# Editing an antibody Fv against a bacterial acyltransferase

The target is 1-acyl-sn-glycerol-3-phosphate acyltransferase from an Actinomycetota bacterium.

Target sequence: MADKPKPGIGRVALQSGAVVVPVAIYGSQKVRNWKKLQAPKVRVSFGEPLRYEIVADPTREQQQAVADEIFAEIKALYAELEASAKS

Starting Fv, numbered sequentially along each chain: VH: QVHLVQSGAEVKEPGSSVTVSCKASGGILSVYRISWVRQAPGQGLEWMGGIIPVRGTATSAQRFQGRVTFTADESTTTVYMDLSSLRSDDTAVYYCARPVRMKADPTKPSVSRVFDSWGQGTLVTVSS VL: EIVMTQSPATLSLSSGERATLSCRASRSVSTNLAWYQQKPGQAPRLLIYDASRRATGFSARFAGSGSGTEFTLTISSLQSEDSAIYYCQQYYDKDAFTFGQGTKVEIK

Predicted complex (target, then binder):
């Protein structure tokens, strides 16, 4: 089960003010199927860039909120890729 | 700071088309919804639409639908705006602008979509 | 389309005076409002976002306020470098951004 993400990316994003770009990758599991000797079909999707106002000493709640948001955006991108791959 | 560099000024005949390019200098353009905003002489700003280069998705303001096309070069960080069926009231400075999503409070859902980087502008003059 | 209306069209004041610029939306935009400063021959520059958050590089003399349909930009002590045209912009409708027509601020 995919639980809450670790808050570390949230701390980095808040302390740096750097732009965060969510990225999802679909089909990476098929790279492990060497017995079939098939070229893997890997799809990538990029989310919209996101920036947070700088917080020099962010609380755990703030760090977790950022990490949760980025993770949720990655999950949404993955679901979109998965849906398009099955159509 | 990202610098957006646009193609040079153009003088066009009514009924023709124009293509304006926008390229990032020292930054990433390909993941942003690169927008186009024009400004007629002595007038305010008018949003025209934009494109996310890596997704290939384009949106046009309803006023320009059918006349404007946004494209991107997959091998570069360049985006293009094509405006067709030009008329004299299309004379304007055309800006490309890079938006960013900004969050003031990471615990709230509110997010800003603002243009933090602008190109130098391209004057397109449509002669009478 | 959400129409943004600015007033006054021109604001002419002495250095050191307080400037108050108004922006009204034809329907609620919540706090999804930005202000831009544009000097002659230059592209617009982001000044305020989220109605009241000041962008990096602008003095605390600039303050934004308001929500819903009524917004204000205040410059507490005008400096000569503040002479510019100021535009408000809504991003509540992410598919149809609109700008006000601008307020020109002049220093006597």
């Amino acid at each position: 089960m995919a639980d809450k993400p670790k808050p570390g990316i949230g701390r980095v994003a808040l302390q740096s003010g750097a732009v965060v770009v969510p990225v999802a990758i679909y089909g990476s599991q098929k790279v492990r199927n060497w017995k079939k000797l098939q070229a893997p079909k890997v799809r990538v999707s990029f989310g919209e860039p996101l920036r947070y106002e700088i917080v020099a000493d962010p609380t755990r709640e703030q760090q977790q909120a950022v990490a949760d948001e980025i993770f949720a955006e990655i999950k949404a991108l993955y679901a979109e890729l998965e849906a398009s791959a099955k159509s | 700071q990202v610098h957006l560099v646009q193609s040079g000024a153009e003088v066009k005949e009514p009924g023709s088309s124009v293509t304006v390019s926008c390229k990032a200098s020292g930054g990433i353009l390909s993941v942003y919804r690169i927008s186009w905003v024009r400004q007629a002489p002595g007038q305010g700003l008018e949003w025209m639409g934009g494109i996310i280069p890596v997704r290939g998705t384009a949106t046009s303001a309803q006023r320009f639908q059918g006349r404007v096309t946004f494209t991107a070069d997959e091998s570069t960080t360049t985006v293009y705006m094509d405006l067709s069926s030009l008329r004299s009231d299309d004379t304007a400075v055309y800006y490309c602008a890079r938006p960013v999503r900004m969050k003031a409070d990471p615990t709230k859902p509110s997010v800003s979509r603002v243009f933090d980087s602008w190109g130098q502008g391209t004057l397109v003059t449509v002669s009478s | 389309e959400i129409v943004m209306t600015q007033s006054p069209a021109t604001l002419s004041l002495s250095s050191g005076e307080r400037a108050t610029l108004s922006c009204r939306a034809s329907r609620s935009v919540s706090t999804n409002l930005a202000w831009y400063q544009q000097k002659p021959g230059q592209a617009p520059r982001l000044l305020i976002y989220d109605a009241s958050r000041r962008a990096t590089g602008f003095s605390a003399r600039f303050a934004g306020s308001g929500s819903g349909t009524e917004f204000t930009l205040t410059i507490s002590s005008l400096q000569s470098e503040d002479s510019a045209i100021y535009y408000c912009q809504q991003y509540y409708d992410k598919d149809a951004f609109t700008f006000g027509q601008g307020t020109k601020v002049e220093i006597k």

All structures and outcomes here are computed predictions, untested by experiment.

## Trial 1

Does heavy R55N + heavy T107M + light Y49D bind better or worse than the starting design?

Prediction: Far worse. Originally, heavy Arg55 bonds to the target's Phe46 backbone and Glu80, heavy Thr107 rests against target Glu61 and Gln62, and light Tyr49 hydrogen-bonds to target Glu53. The variant cannot be placed reliably, and no single edit can be blamed. The starting design remains the incumbent.

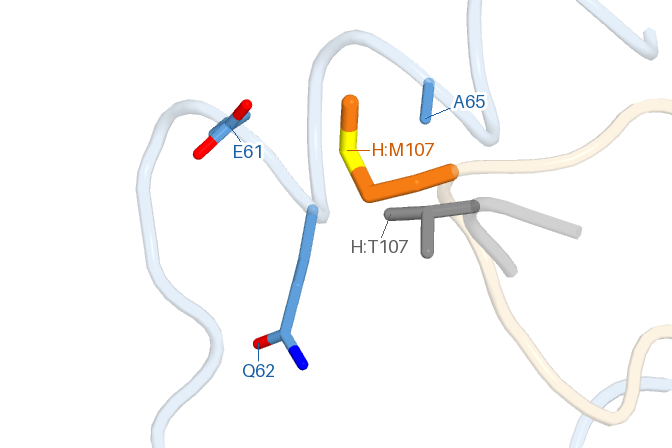
Heavy T107M near target Glu61, Gln62 and Ala65, with the old side chain gray, the new orange and the target blue. Throughout, dashed lines are the polar contacts of just the one model drawn; the description keeps to bonds found in a majority of the models.

## Trial 2

Does heavy M102I + light S30G weaken binding?

Prediction: No, it strengthens it, and both edits are kept. Heavy Ile102 lies against target Arg51 as methionine did, while light position 30 has no lasting contact either way. Heavy Arg101 loses its salt bridge to target Glu48. The contacts do not explain the gain.

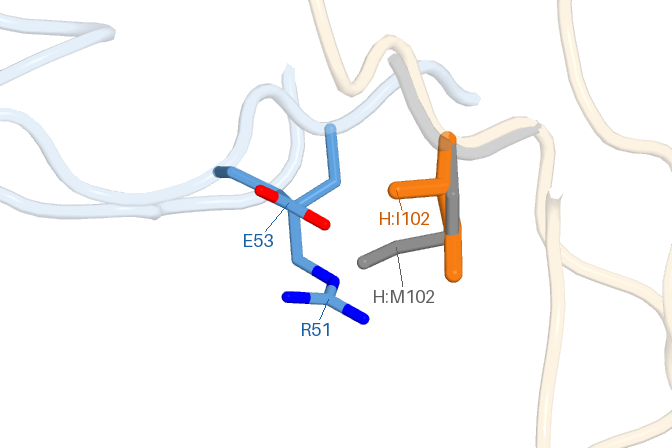
Heavy M102I with target Arg51 and Glu53.

## Trial 3

Does heavy R101H + T107V + V111T disrupt association with the target?

Prediction: Yes, severely, so the incumbent stays. Heavy Arg101 bonds to the backbone of target Glu48 and Arg51 and pairs with target Glu73, whereas heavy Thr107 and Val111 only graze the target. Losing arginine's reach and charge is a plausible cause, but the variant has no dependable pose to confirm it.

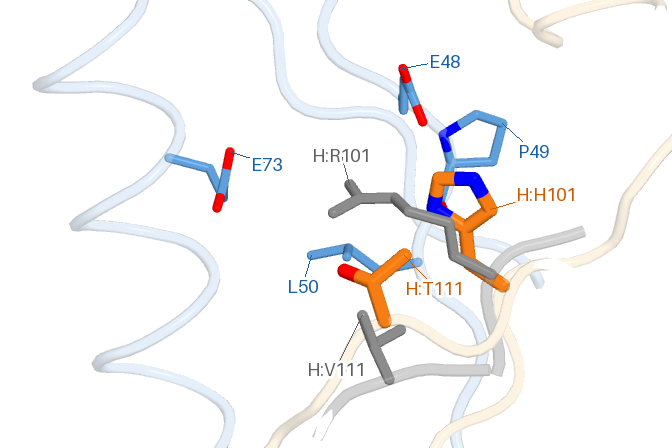
Heavy R101H + V111T with target Glu48, Pro49, Leu50 and Glu73.

## Trial 4

How is binding affected by heavy R113Y?

Prediction: Hardly at all, and the edit is dropped. A salt bridge to target Glu48 becomes a glancing tyrosine contact, and heavy Arg55 loses its bridge to target Glu80. Neither pairing seems essential here.

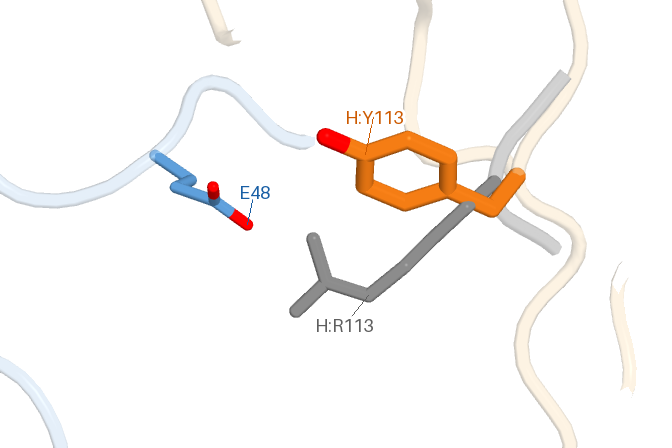
Heavy R113Y with target Glu48.

## Trial 5

Would heavy P99V make this Fv worse or better at binding?

Prediction: Better, and the edit joins the incumbent. Neither proline nor valine keeps a contact with the target, and heavy Ala104 loses touch with target Glu53. Replacing the rigid proline may let CDR-H3 settle more favorably, though the contacts offer no explanation.

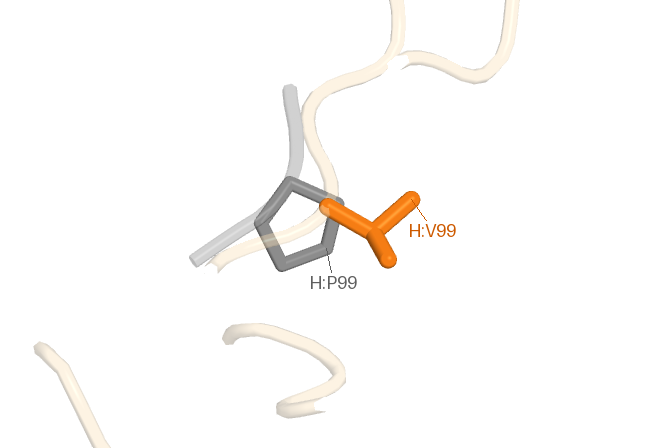
Heavy P99V, with no target residue close enough to draw.

## Trial 6

Can heavy K103L + P106G be regarded as beneficial for engaging the target?

Prediction: No, it is highly detrimental and is discarded. Heavy Lys103 makes backbone hydrogen bonds with target Arg51 and Glu53 and a salt bridge to Glu69. Heavy Pro106 nestles against target Leu14, Tyr52, Gln62 and Val66. Glycine may forfeit that packing and loosen the loop, but the variant's placement is uncertain and the edits' effects cannot be separated.

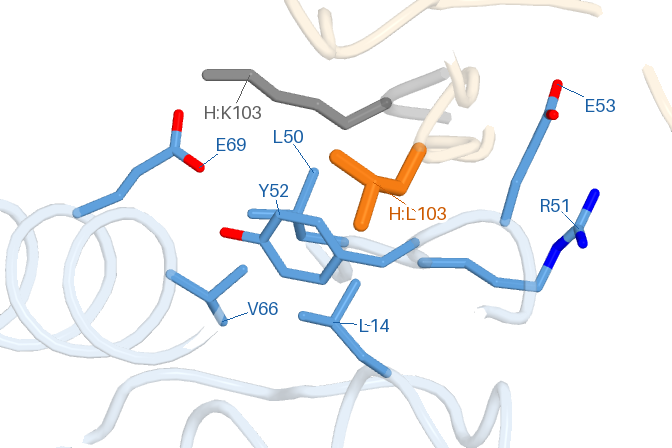
Heavy K103L laid onto the earlier pose, with target residues including Arg51, Tyr52, Glu53 and Glu69.

## Trial 7

Does the heavy D116E variant bind better or worse than the incumbent?

Prediction: Neither, it is about the same and is not kept. Glutamate, one carbon longer, forms a salt bridge to target Arg51 that aspartate lacked, and heavy Ala104 regains target Glu53. An added charge pair need not pay, perhaps because both partners must shed water.

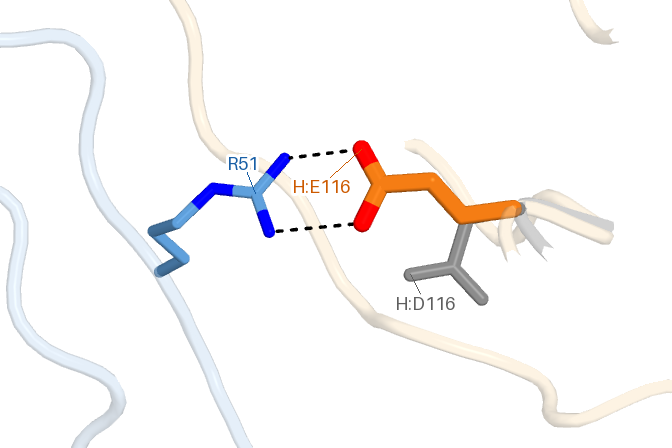
Heavy D116E with target Arg51.

## Trial 8

Does heavy R113Y + heavy D116E + light L33V weaken binding?

Prediction: No, binding looks unaffected, and the incumbent stands. Heavy Arg113 has no stable target contact by now, and its replacement merely brushes target Glu48. Heavy Glu116 again pairs with target Arg51, while light position 33 stays out of the interface.

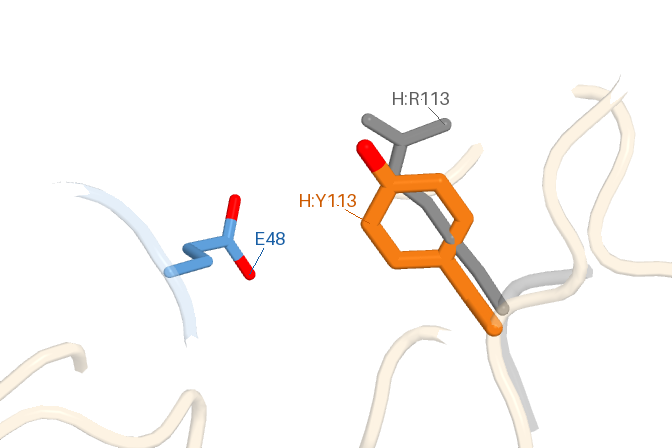
Heavy R113Y beside target Glu48.

## Trial 9

Does heavy Y32M + R33G disrupt association with the target?

Prediction: Yes, association weakens, and the edits are rejected. In CDR-H1, Tyr32 lies against target Pro49 and Arg33 pairs with target Glu48; neither replacement holds a contact. Heavy Val31 also leaves target Phe46 and Pro49, and heavy Arg55 loses target Glu80. Heavy Arg101 gains bonds to target Glu48 and Pro49, apparently too little to compensate.

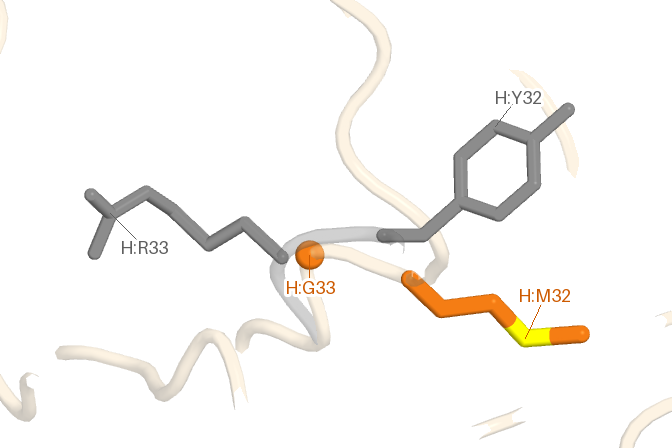
Heavy Y32M + R33G, with the old binder laid onto the new pose and no target residue near enough to draw.

## Trial 10

How is binding affected by light Y49R?

Prediction: It isn't, really, so tyrosine stays. This framework position trades a hydrogen bond and packing with target Glu53 for a salt bridge. However, the new arginine sits near the like-charged target Arg51, and light Arg53 loses its own bridge to target Glu53. These changes may cancel.

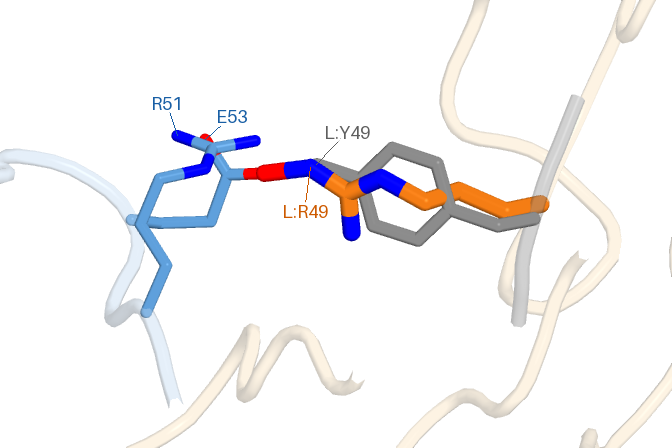
Light Y49R with target Arg51 and Glu53.

## Trial 11

Would heavy R101H + V111L make binding worse or better?

Prediction: Worse, so neither edit is kept. Heavy His101 retains packing with target Glu48 and Leu50 and the backbone bond to Arg51, but loses the salt bridge to target Glu73. Heavy Leu111 skims target Leu50 as valine did. The missing charge pair is the likelier cause, though it is not isolated.

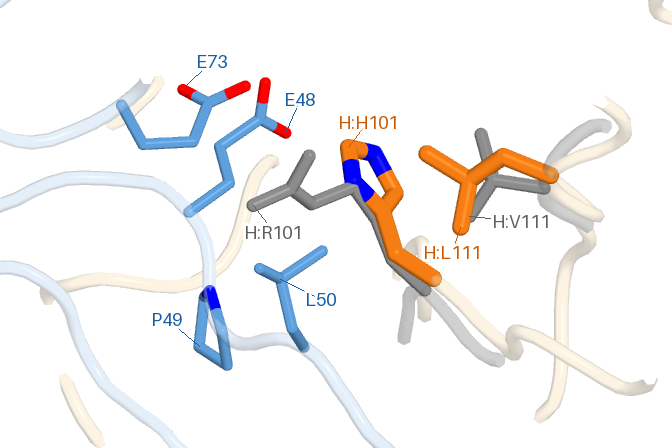
Heavy R101H + V111L with target Glu48, Pro49, Leu50 and Glu73.

## Trial 12

Can heavy R55F + K103L be considered beneficial for engaging the target?

Prediction: No, it is strongly detrimental, and the incumbent holds. The pose shifts. Heavy position 55 exchanges polar bonds to target Ser45, Phe46 and Glu80 for packing against Val19, Val21 and Pro49. Heavy Leu103 contacts target Tyr52, Gln62 and Val66 but lacks lysine's backbone bonds and salt bridge. Hydrophobic contact seems a poor substitute for the bonds that align the loops.

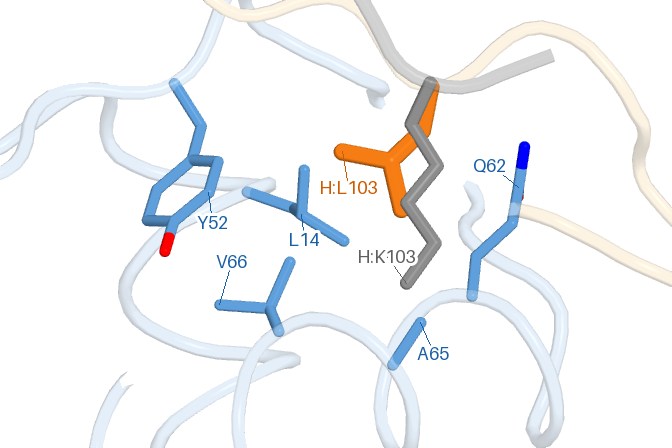
Heavy K103L, with the old binder laid onto the new pose, among target Leu14, Tyr52, Gln62, Ala65 and Val66.

## Trial 13

Does the heavy I34V variant bind better or worse than the incumbent?

Prediction: About the same, and it is not adopted. Neither side chain at this CDR-H1 position engages the target. Heavy Lys103 and Ala104 gain packing against target Leu50 and Glu53 respectively, without evident benefit.

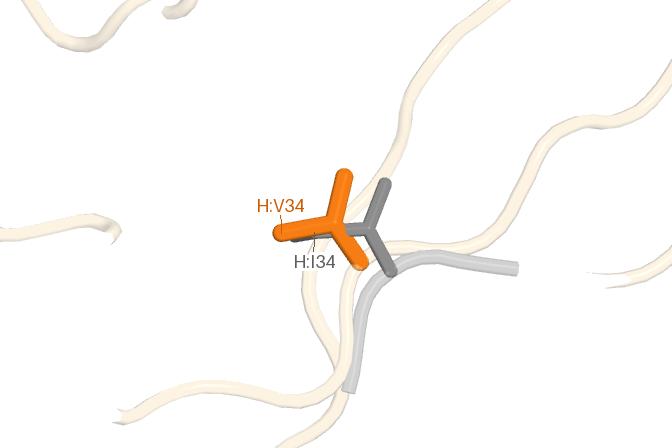
Heavy I34V, with no target residue within drawing range.

## Trial 14

Does heavy I34V + V100Q + D116E weaken binding?

Prediction: No, it strengthens it, and all three edits enter the incumbent. Unlike valine, heavy Gln100 hydrogen-bonds to the backbone of target Pro49 and lies against target Arg51, which heavy Glu116 also engages. Heavy Val34 remains out of contact. Since I34V and D116E each change little alone, the longer, polar glutamine probably makes the difference, by itself or together with them.

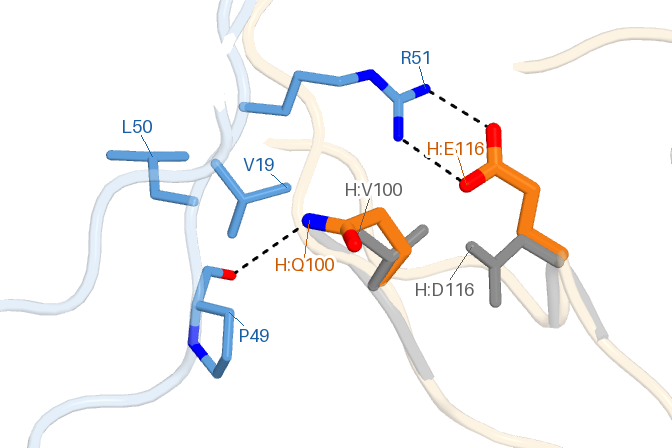
Heavy V100Q + D116E with target Val19, Pro49, Leu50 and Arg51.

## Trial 15

Does heavy K103V + light Y49N disrupt association with the target?

Prediction: No, association is essentially unaffected, and the incumbent remains. Heavy Val103 loses the bridge to target Glu69 but keeps the backbone bonds to target Arg51 and Glu53, resting against Leu50 and Tyr52. Light Asn49 only grazes target Glu53. Valine suits extended strands, and backbone pairing may matter more than charge at heavy position 103.

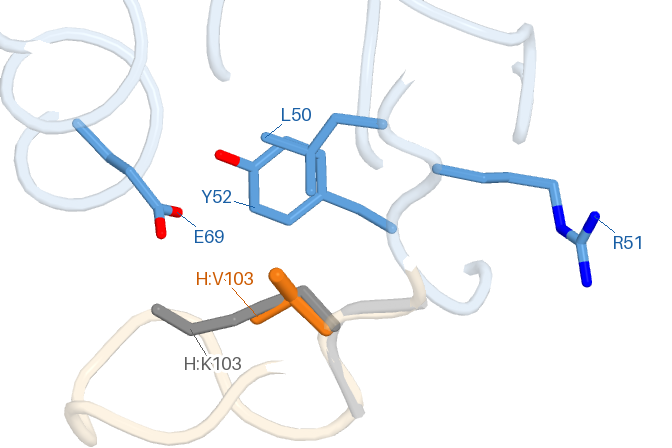
Heavy K103V with target Leu50, Arg51, Tyr52 and Glu69.

## The final design

The best design comes from trial 14 and is predicted to bind far better than the start. It carries heavy I34V + P99V + V100Q + M102I + D116E and light S30G.

Final sequence: VH: QVHLVQSGAEVKEPGSSVTVSCKASGGILSVYRVSWVRQAPGQGLEWMGGIIPVRGTATSAQRFQGRVTFTADESTTTVYMDLSSLRSDDTAVYYCARVQRIKADPTKPSVSRVFESWGQGTLVTVSS VL: EIVMTQSPATLSLSSGERATLSCRASRSVGTNLAWYQQKPGQAPRLLIYDASRRATGFSARFAGSGSGTEFTLTISSLQSEDSAIYYCQQYYDKDAFTFGQGTKVEIK

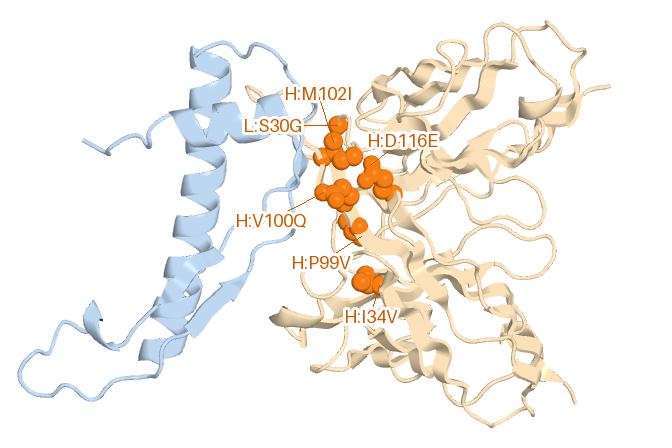
The final complex, with the target pale blue, the binder pale orange and the changed side chains as orange spheres.

## What this target wants

The predictions favor a CDR-H3 that pairs backbone to backbone with target Arg51 and Glu53 through heavy positions 101 and 103. Arginine appears best at 101, reaching target Glu73, while 103 accepts lysine or valine. Valine beats proline at heavy 99. Heavy Gln100, Ile102 and Glu116, each adopted alongside other edits, gather around target Arg51, and heavy Pro106 and Thr107 meet the neighboring helical surface.

Outside that loop, the models favor keeping aromatic heavy Tyr32 against target Pro49, and positive heavy Arg33 and Arg55 facing target Glu48 and the Phe46 backbone. Heavy 113 and light 49 look tolerant.

The predictions argue against stripping the CDR-H1 contacts, histidine at heavy 101, and leucine at heavy 103 combined with loss of heavy Arg55 or Pro106, although all these warnings come from combined edits. An extra salt bridge alone is no assurance of better predicted binding.